# Nanobody edits against reactive intermediate/imine deaminase

The target is reactive intermediate/imine deaminase, an enzyme that clears reactive by-products of amino acid metabolism. The site spans helices and neighbouring loops, where charged side chains lie among hydrophobic ones.

Target sequence: MKKVVHTKNAPNPVGPYNQAIISGNFVFTAGQIALHPESGELEDNDIKKQTERVIKNIEAVLLAAGSDLAQVIKTTVFLKNMSDFSSMNEVYGKYFTIDPPARSAVEVSRLPKDVLVEIECIAVLKK

Starting nanobody (VHH) sequence: DVQLVESGGGLVQAGGSLRLSCAASGFTFSQYTMYWGRQAPGKGREWVSGIGQIGSIKAYASSVKGRFTISRDNAKNTLYLQMNNLKPEDTALYYCARSGYRRGTRDTDYYDHWGQGTQVTVSS

The two are predicted to dock like this:
Amino acid sequence: MKKVVHTKNAPNPVGPYNQAIISGNFVFTAGQIALHPESGELEDNDIKKQTERVIKNIEAVLLAAGSDLAQVIKTTVFLKNMSDFSSMNEVYGKYFTIDPPARSAVEVSRLPKDVLVEIECIAVLKK
Amino acid sequence: DVQLVESGGGLVQAGGSLRLSCAASGFTFSQYTMYWGRQAPGKGREWVSGIGQIGSIKAYASSVKGRFTISRDNAKNTLYLQMNNLKPEDTALYYCARSGYRRGTRDTDYYDHWGQGTQVTVSS
């Protein structure tokens, strides 16, 4: 049985998807890009600022789902330019330090709204 | 050693306010999602509120939304709960908890540490 997650503390979906889906003990988030939840504006074209905004959006979705960043078991990081990896990783590492999740990081041809980074994650539920 | 020490509880009339504090030590506070929970006499533990690592992302149980405000000061390693418009139903032992980085150990909650709590009693 799947359960939909929605929060105003993360950007509204702009298409046919939900911010996250709960199935069993797992939360599956949509990929997050650096949109601000209230204004809908894109974050500045700066990899560090965008990475932080993306992780804040993920955190909001996870809290709404009954989870949090500590419960994340897998992330997938999509980068426009792999040359941004070190800078992305600097910010990412501020949030995922203790027993960090498994991770894939890849370079892609293009991301929605021409952002620099998109991240999705899988987490377990809190009680 | 990880320590979480709550304070600020007490007896208050219905409609009143209290501010709880949770002093954290023995770990890097800013790396953890933090929570408030409560336990009324004869009842199980109830999740009350949670706050993200930086303090900008907050969540609340429906029973307290609009009345309680969670906050944190990472420079002071302190978690707060501002409780307004208190009701007799809010009477409980209030405790803070740190989110754990453990999983799959069974039916235990995902918190890996919590304090002893501070009593809040709301008289009608």
């Amino acid at each position: 049985m799947k359960k939909v997650v929605h929060t105003k503390n993360a950007p509204n979906p702009v298409g046919p998807y939900n911010q996250a889906i709960i199935s069993g003990n797992f939360v599956f988030t949509a990929g997050q890009i650096a949109l601000h939840p209230e204004s809908g504006e894109l974050e500045d074209n700066d990899i560090k600022k965008q990475t932080e905004r993306v992780i804040k959006n993920i955190e909001a979705v996870l809290l709404a789902a009954g989870s949090d960043l500590a419960q994340v078991i897998k992330t997938t990081v999509f980068l426009k330019n792999m040359s941004d990896f070190s800078s992305m990783n600097e910010v990412y590492g501020k949030y995922f330090t203790i027993d960090p999740p498994a991770r894939s990081a890849v370079e892609v041809s293009r991301l929605p709204k021409d952002v620099l980074v998109e991240i999705e994650c899988i987490a377990v539920l809190k009680k | 050693d990880v320590q979480l020490v709550e304070s600020g509880g007490g007896l208050v009339q219905a409609g009143g306010s209290l501010r709880l504090s949770c002093a954290a030590s023995g770990f890097t506070f800013s790396q953890y999602t933090m929570y408030w929970g409560r336990q009324a006499p004869g009842k199980g533990r109830e999740w009350v509120s949670g706050i993200g690592q930086i303090g900008s992302i907050k969540a609340y149980a429906s029973s307290v939304k609009g009345r309680f405000t969670i906050s944190r000061d990472n420079a002071k390693n302190t978690l707060y709960l501002q409780m307004n418009n208190l009701k007799p139903e809010d009477t409980a032992l209030y405790y803070c908890a740190r989110s754990g980085y453990r999983r799959g150990t069974r039916d235990t909650d995902y918190y890996d540490h919590w304090g002893q709590g501070t009593q809040v009693t709301v008289s009608s």

Numbering runs sequentially along each chain and follows no antibody scheme. All structures and outcomes here are computed predictions, and none has been checked by experiment.

At the start, the binder's CDR2 loop lies against the target's helical K56, E59, A60, L63 and Y95. Its CDR1 and CDR3 loops reach the target around D68, Q71, I98 and K126. Each candidate is built from the running best, initially the starting design, and compared with it.

## S to Q at position 99

What does a longer polar side chain do here in CDR3? Computed binding goes down sharply. The binder's S99 hydrogen-bonds to the target's D68 and Q71, whereas the Q99 candidate has no reliable placement. Glutamine can form such bonds too, but is probably too long for this spot.

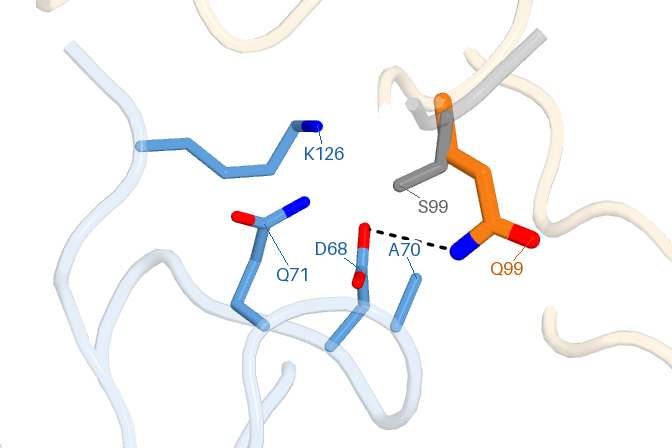
S to Q at position 99, with the old side chain gray, the new one orange, and target D68, A70, Q71 and K126 blue. Dashes in these pictures mark polar contacts in a single prediction; a bond that most other predictions lack is treated as absent in the text.

## Y to N at position 35 and Y to D at position 110

Can smaller polar residues replace tyrosines in CDR1 and CDR3? The candidate scores far below the running best. The binder's Y35 hydrogen-bonds to target D68 and rests against K126. Its Y110 lies against target Q71, V124, L125 and K126 and bonds to the L125 backbone. The edited complex is too uncertain to interpret, and the pairing hides each edit's share.

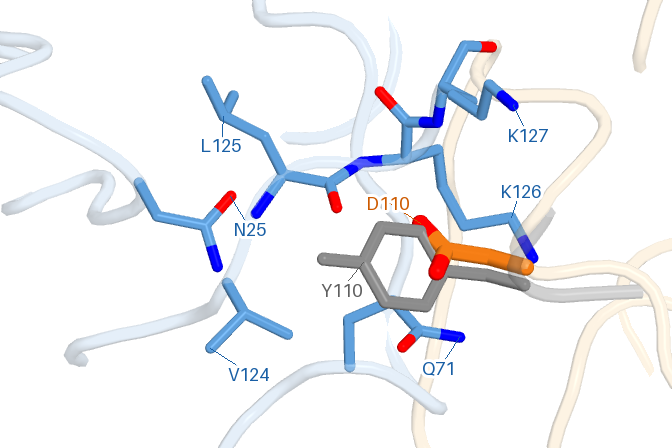
Y to D at position 110, overlaid on the earlier pose near target Q71, V124, L125 and K126.

## D to N at position 107

Does removing this CDR3 charge matter? It brings a large predicted loss. The binder's D107 makes a backbone hydrogen bond to target K127, and with N107 no dependable complex emerges. Asparagine has the same backbone, so that contact does not explain the result.

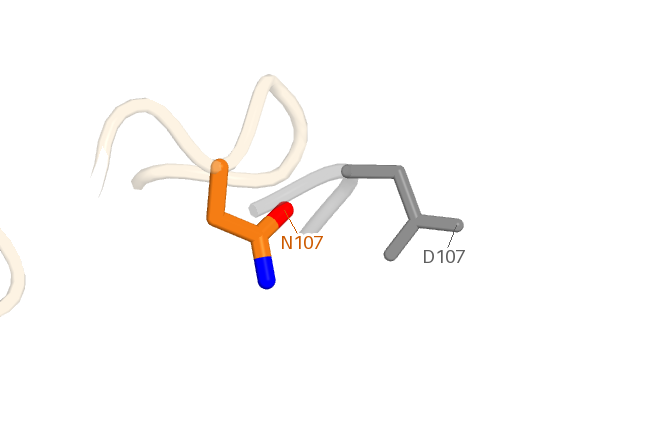
D to N at position 107, overlaid on the earlier pose, with no target residue close enough to draw.

## Y to N at position 35

How does this CDR1 edit fare alone? Computed binding falls steeply, and the binder's placement becomes uncertain. Asparagine is probably too short to bond to target D68 while covering K126 as tyrosine does. Since this edit suffices for a large loss, the earlier pair says little about aspartate at binder position 110.

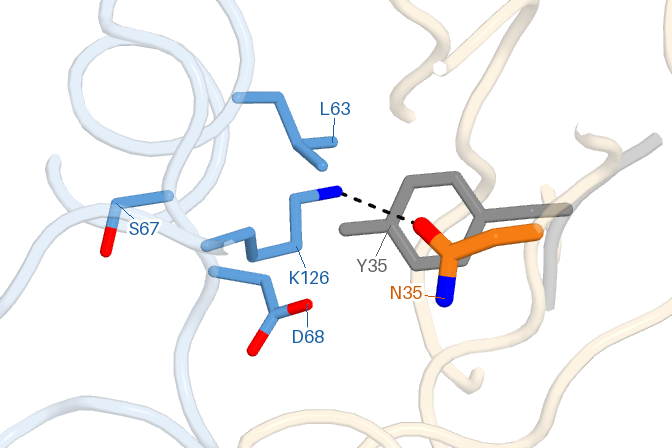
Y to N at position 35, beside target L63, S67, D68 and K126.

## R to Y at position 103

What if an aromatic ring replaces this CDR3 arginine? The result is a large predicted loss. The binder's R103 has no consistent target contact, yet the Y103 candidate cannot be positioned with confidence. The contacts offer no explanation, though an effect on loop shape or charge is possible.

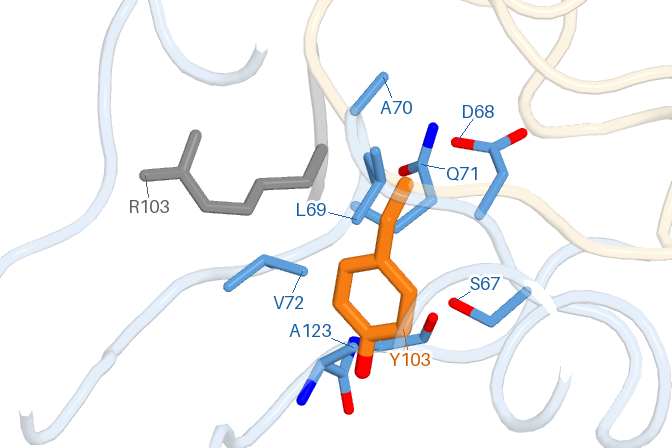
R to Y at position 103, overlaid on the earlier pose near target D68, A70, Q71 and V124.

## Y to K at position 35 and R to H at position 103

How do lysine in CDR1 and histidine in CDR3 do together? They score far below the running best, leaving no trustworthy structure. Lysine might pair with target D68, but it gives up the ring that lay against K126 and could repel that residue. The histidine edit may also contribute.

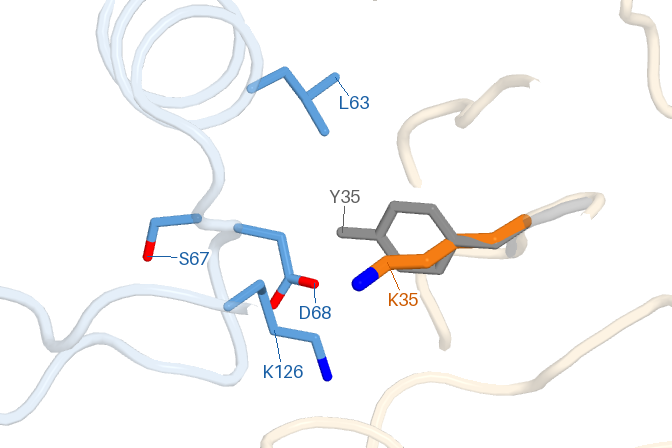
Y to K at position 35, overlaid on the earlier pose near target L63, D68 and K126.

## I to V at position 57

What comes of trimming a carbon from this CDR2 side chain? Computed binding goes up, and V57 enters the running best. The binder's I57 sits against target E59, A60 and L63, and valine keeps those contacts while adding K56. Elsewhere, binder Y35 now touches target L63, and binder Y110 loses its bond to the target's L125 backbone. The smaller branched residue may let the loop settle more comfortably against the helix.

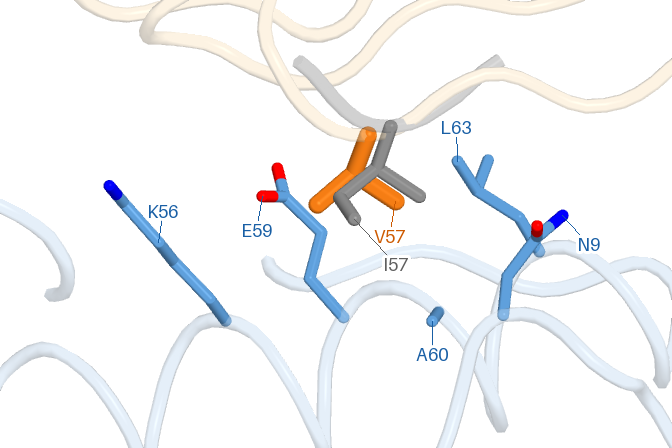
I to V at position 57, beside target K56, E59, A60 and L63.

## Q to L at position 31 and I to D at position 54

What happens when CDR1 becomes more hydrophobic and CDR2 takes on an acid? The pair gives a predicted gain, and both edits are carried forward. The binder's Q31 touches target T97, while L31 also reaches the hydrophobic I98. At position 54, the binder trades packing against target Y95 for a salt bridge with K56, despite the like charge of E52 nearby. Either change could account for the gain.

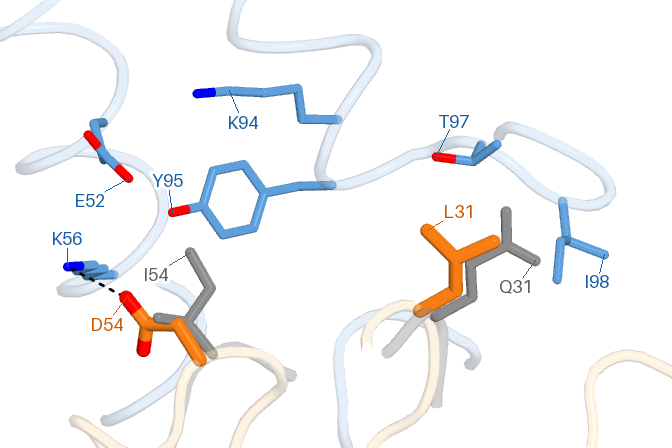
Q to L at position 31 and I to D at position 54, with target E52, K56, Y95, T97 and I98.

## T to L at position 33

Does leucine suit this nearby CDR1 position? The candidate scores far below the running best. The binder's T33 rests against target D68, and with L33 the arrangement of the complex is unclear. A bulkier, nonpolar side chain may crowd an aspartate that binder Y35 and S99 both bond to.

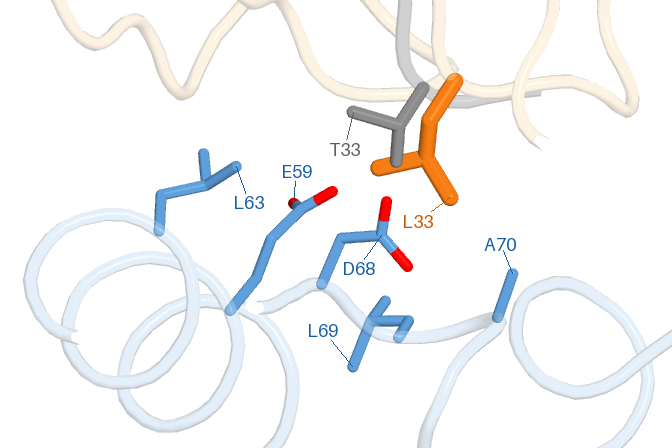
T to L at position 33, beside target E59, L63, D68, L69 and A70.

## Q to D at position 53 and Y to F at position 110

What follows from adding another CDR2 acid and removing a CDR3 hydroxyl? Computed binding drops a long way, with no reliable pose to inspect. The binder's Q53 makes a backbone hydrogen bond to target E59, lies against Y95 and bonds to the Y95 backbone. Aspartate is shorter and could be repelled by E59. Phenylalanine keeps the ring that meets target Q71 and K126, so position 53 is the likelier cause, although neither edit is tested alone.

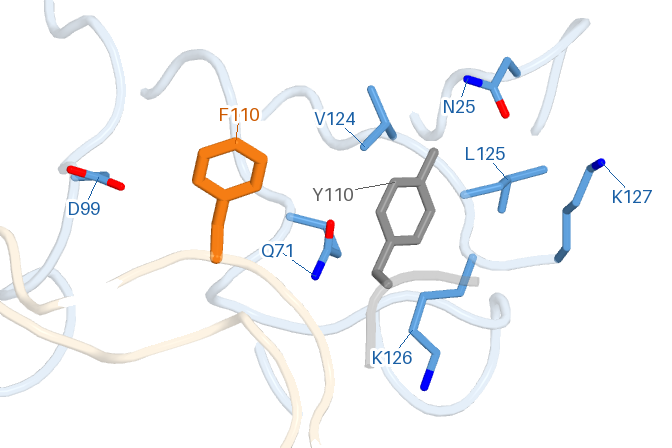
Y to F at position 110, overlaid on the earlier pose near target Q71, L125 and K126.

## Y to P at position 101

How does proline fare in this part of CDR3? It produces a large predicted loss. The binder's Y101 lies against target A70 and I98, while P101 only grazes A70, Q71 and D99. Binder L31 also loses target I98, although binder Y111 picks up K126. Proline probably leaves the hydrophobic patch uncovered and may distort the loop.

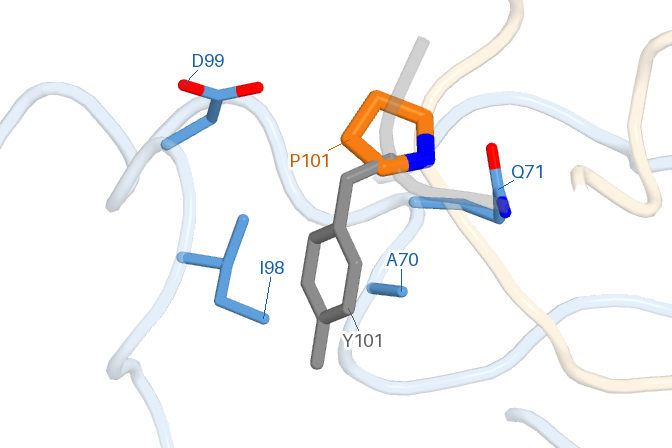
Y to P at position 101, beside target A70, Q71, I98 and D99.

## D to I at position 54 and V to I at position 57

What if both CDR2 isoleucines return while L31 stays? This candidate scores far below the running best. The binder's I54 touches target K56 and Y95 but cannot form the salt bridge, and I57 lacks valine's contact with K56. Binder Q53 also loses its packing and hydrogen bond with target Y95. D54 and V57 thus appear to matter as a pair, with their separate shares unresolved.

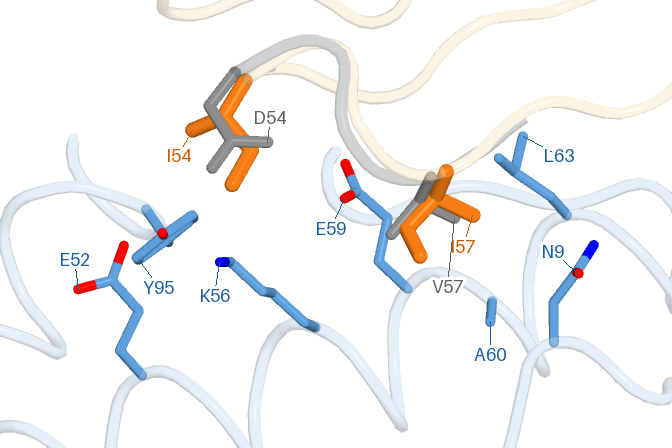
D to I at position 54 and V to I at position 57, with target E52, K56, E59, A60, L63 and Y95.

## Y to P at position 35

Can proline's ring stand in for tyrosine's in CDR1? Computed binding goes far down. In the running best, Y35 lies against target L63 and K126 and hydrogen-bonds to D68 and K126. The P35 candidate finds no convincing placement, plausibly because proline lacks both the reach and the hydroxyl, and constrains the backbone.

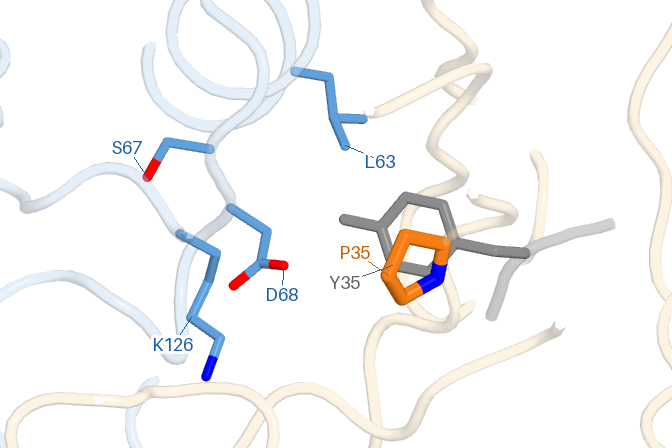
Y to P at position 35, beside target L63, S67, D68 and K126.

## L to M at position 31 and Y to R at position 35

What do long, flexible side chains do for CDR1? Together they bring a large predicted loss. The binder's M31 keeps leucine's contacts with target T97 and I98, but R35 gives up tyrosine's contacts and puts a positive charge near target K126. Binder Q53 stops packing against target Y95 and binder S99 loses its bond to Q71, while binder D109 gains contact with I98. The contacts point toward arginine as the cause without isolating it.

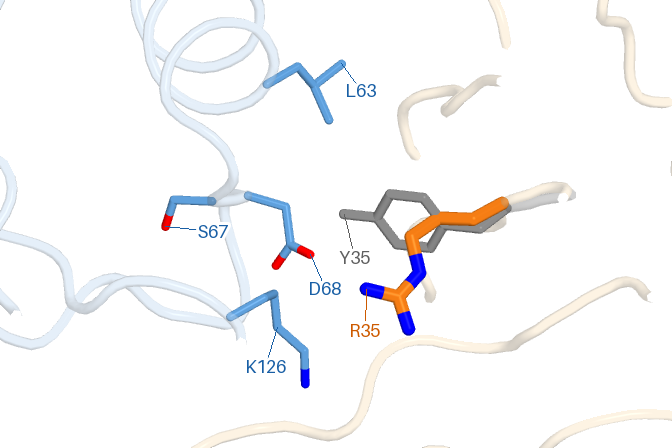
Y to R at position 35, beside target L63, S67, D68 and K126.

## Y to E at position 35

How does a negative charge do at the same position? It scores far below the running best. The binder's E35 forms a salt bridge with target K126 but sits near the like charge of D68, to which tyrosine bonded. Binder Q53 loses its hold on target Y95, while binder A59 gains L63. With opposite target charges side by side, either charge on the binder probably meets repulsion that neutral tyrosine avoids.

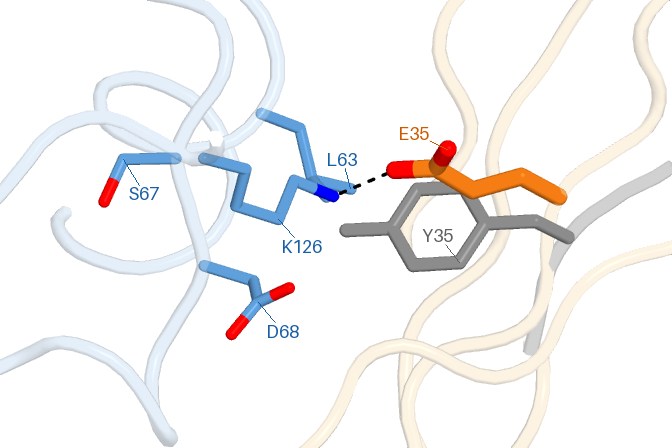
Y to E at position 35, beside target L63, S67, D68 and K126.

## Y to R at position 110

What happens when arginine replaces this CDR3 tyrosine? The candidate scores above the running best and takes its place. The binder's Y110 rests against target Q71 and K126, whereas R110 has no persistent target contact. The contacts do not explain the gain, but it suggests that the ring is dispensable here.

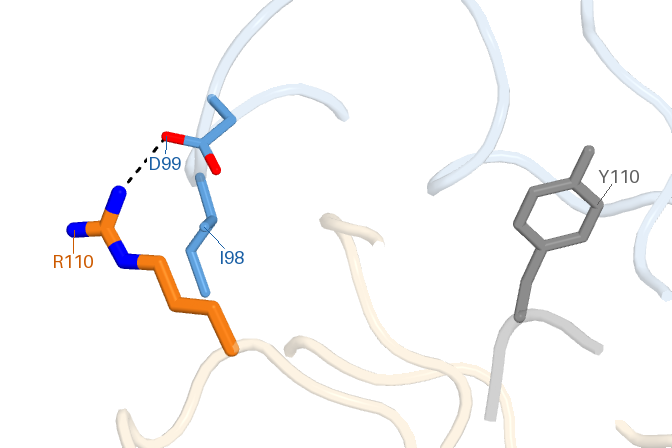
Y to R at position 110, with the old binder overlaid on the new pose near target I98 and D99.

## Y to N at position 35 and Y to L at position 101

With R110 in place, can smaller residues replace these CDR1 and CDR3 tyrosines? Computed binding falls heavily, and the running best stays. The binder's Y35 bonds to target D68 and touches K126, and its Y101 covers target A70, I98 and D99. The candidate's own contacts cannot be read with confidence. Because N35 alone already gives a large loss, leucine's effect remains unknown.

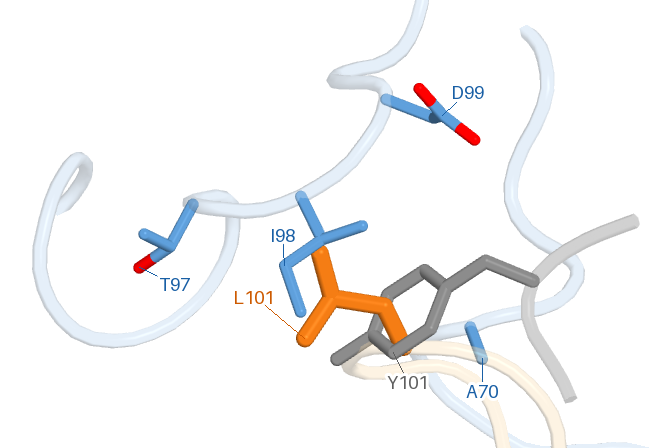
Y to L at position 101, overlaid on the earlier pose near target A70, T97, I98 and D99.

## The overall best design

The best design carries Q to L at position 31, I to D at position 54, I to V at position 57 and Y to R at position 110. It scores far above the start, and its interface is predicted with confidence.

Final sequence: DVQLVESGGGLVQAGGSLRLSCAASGFTFSLYTMYWGRQAPGKGREWVSGIGQDGSVKAYASSVKGRFTISRDNAKNTLYLQMNNLKPEDTALYYCARSGYRRGTRDTDRYDHWGQGTQVTVSS

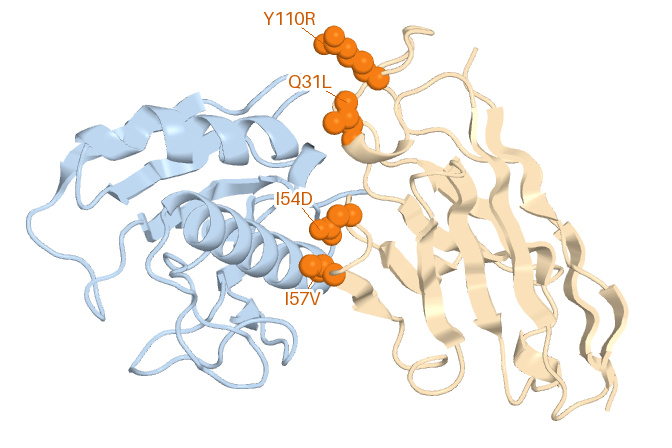
The final complex, with the target pale blue, the binder pale orange and side chains that differ from the start as orange spheres.

## What this target wants from a binder

Around the target's D68, Q71 and K126, the predictions favor neutral, polar binder residues of fitting size: aromatic Y35 and small T33 and S99. The binder's G100 adds a backbone bond to Q71, and its D112 a salt bridge with K126. Over the target's I98, they favor hydrophobic cover from binder L31, Y32 and Y101.

Along the helices, the favored CDR2 keeps Q53 for hydrogen bonds to target E59 and Y95, offers an acid at position 54 to target K56, and has a compact valine at 57. In CDR3, the predictions prefer R103, D107 and R110 for reasons the contacts leave open.

The predictions argue against a charge, a short side chain or proline at binder position 35, extra bulk at 33 or 99, proline at 101, and isoleucine at both 54 and 57.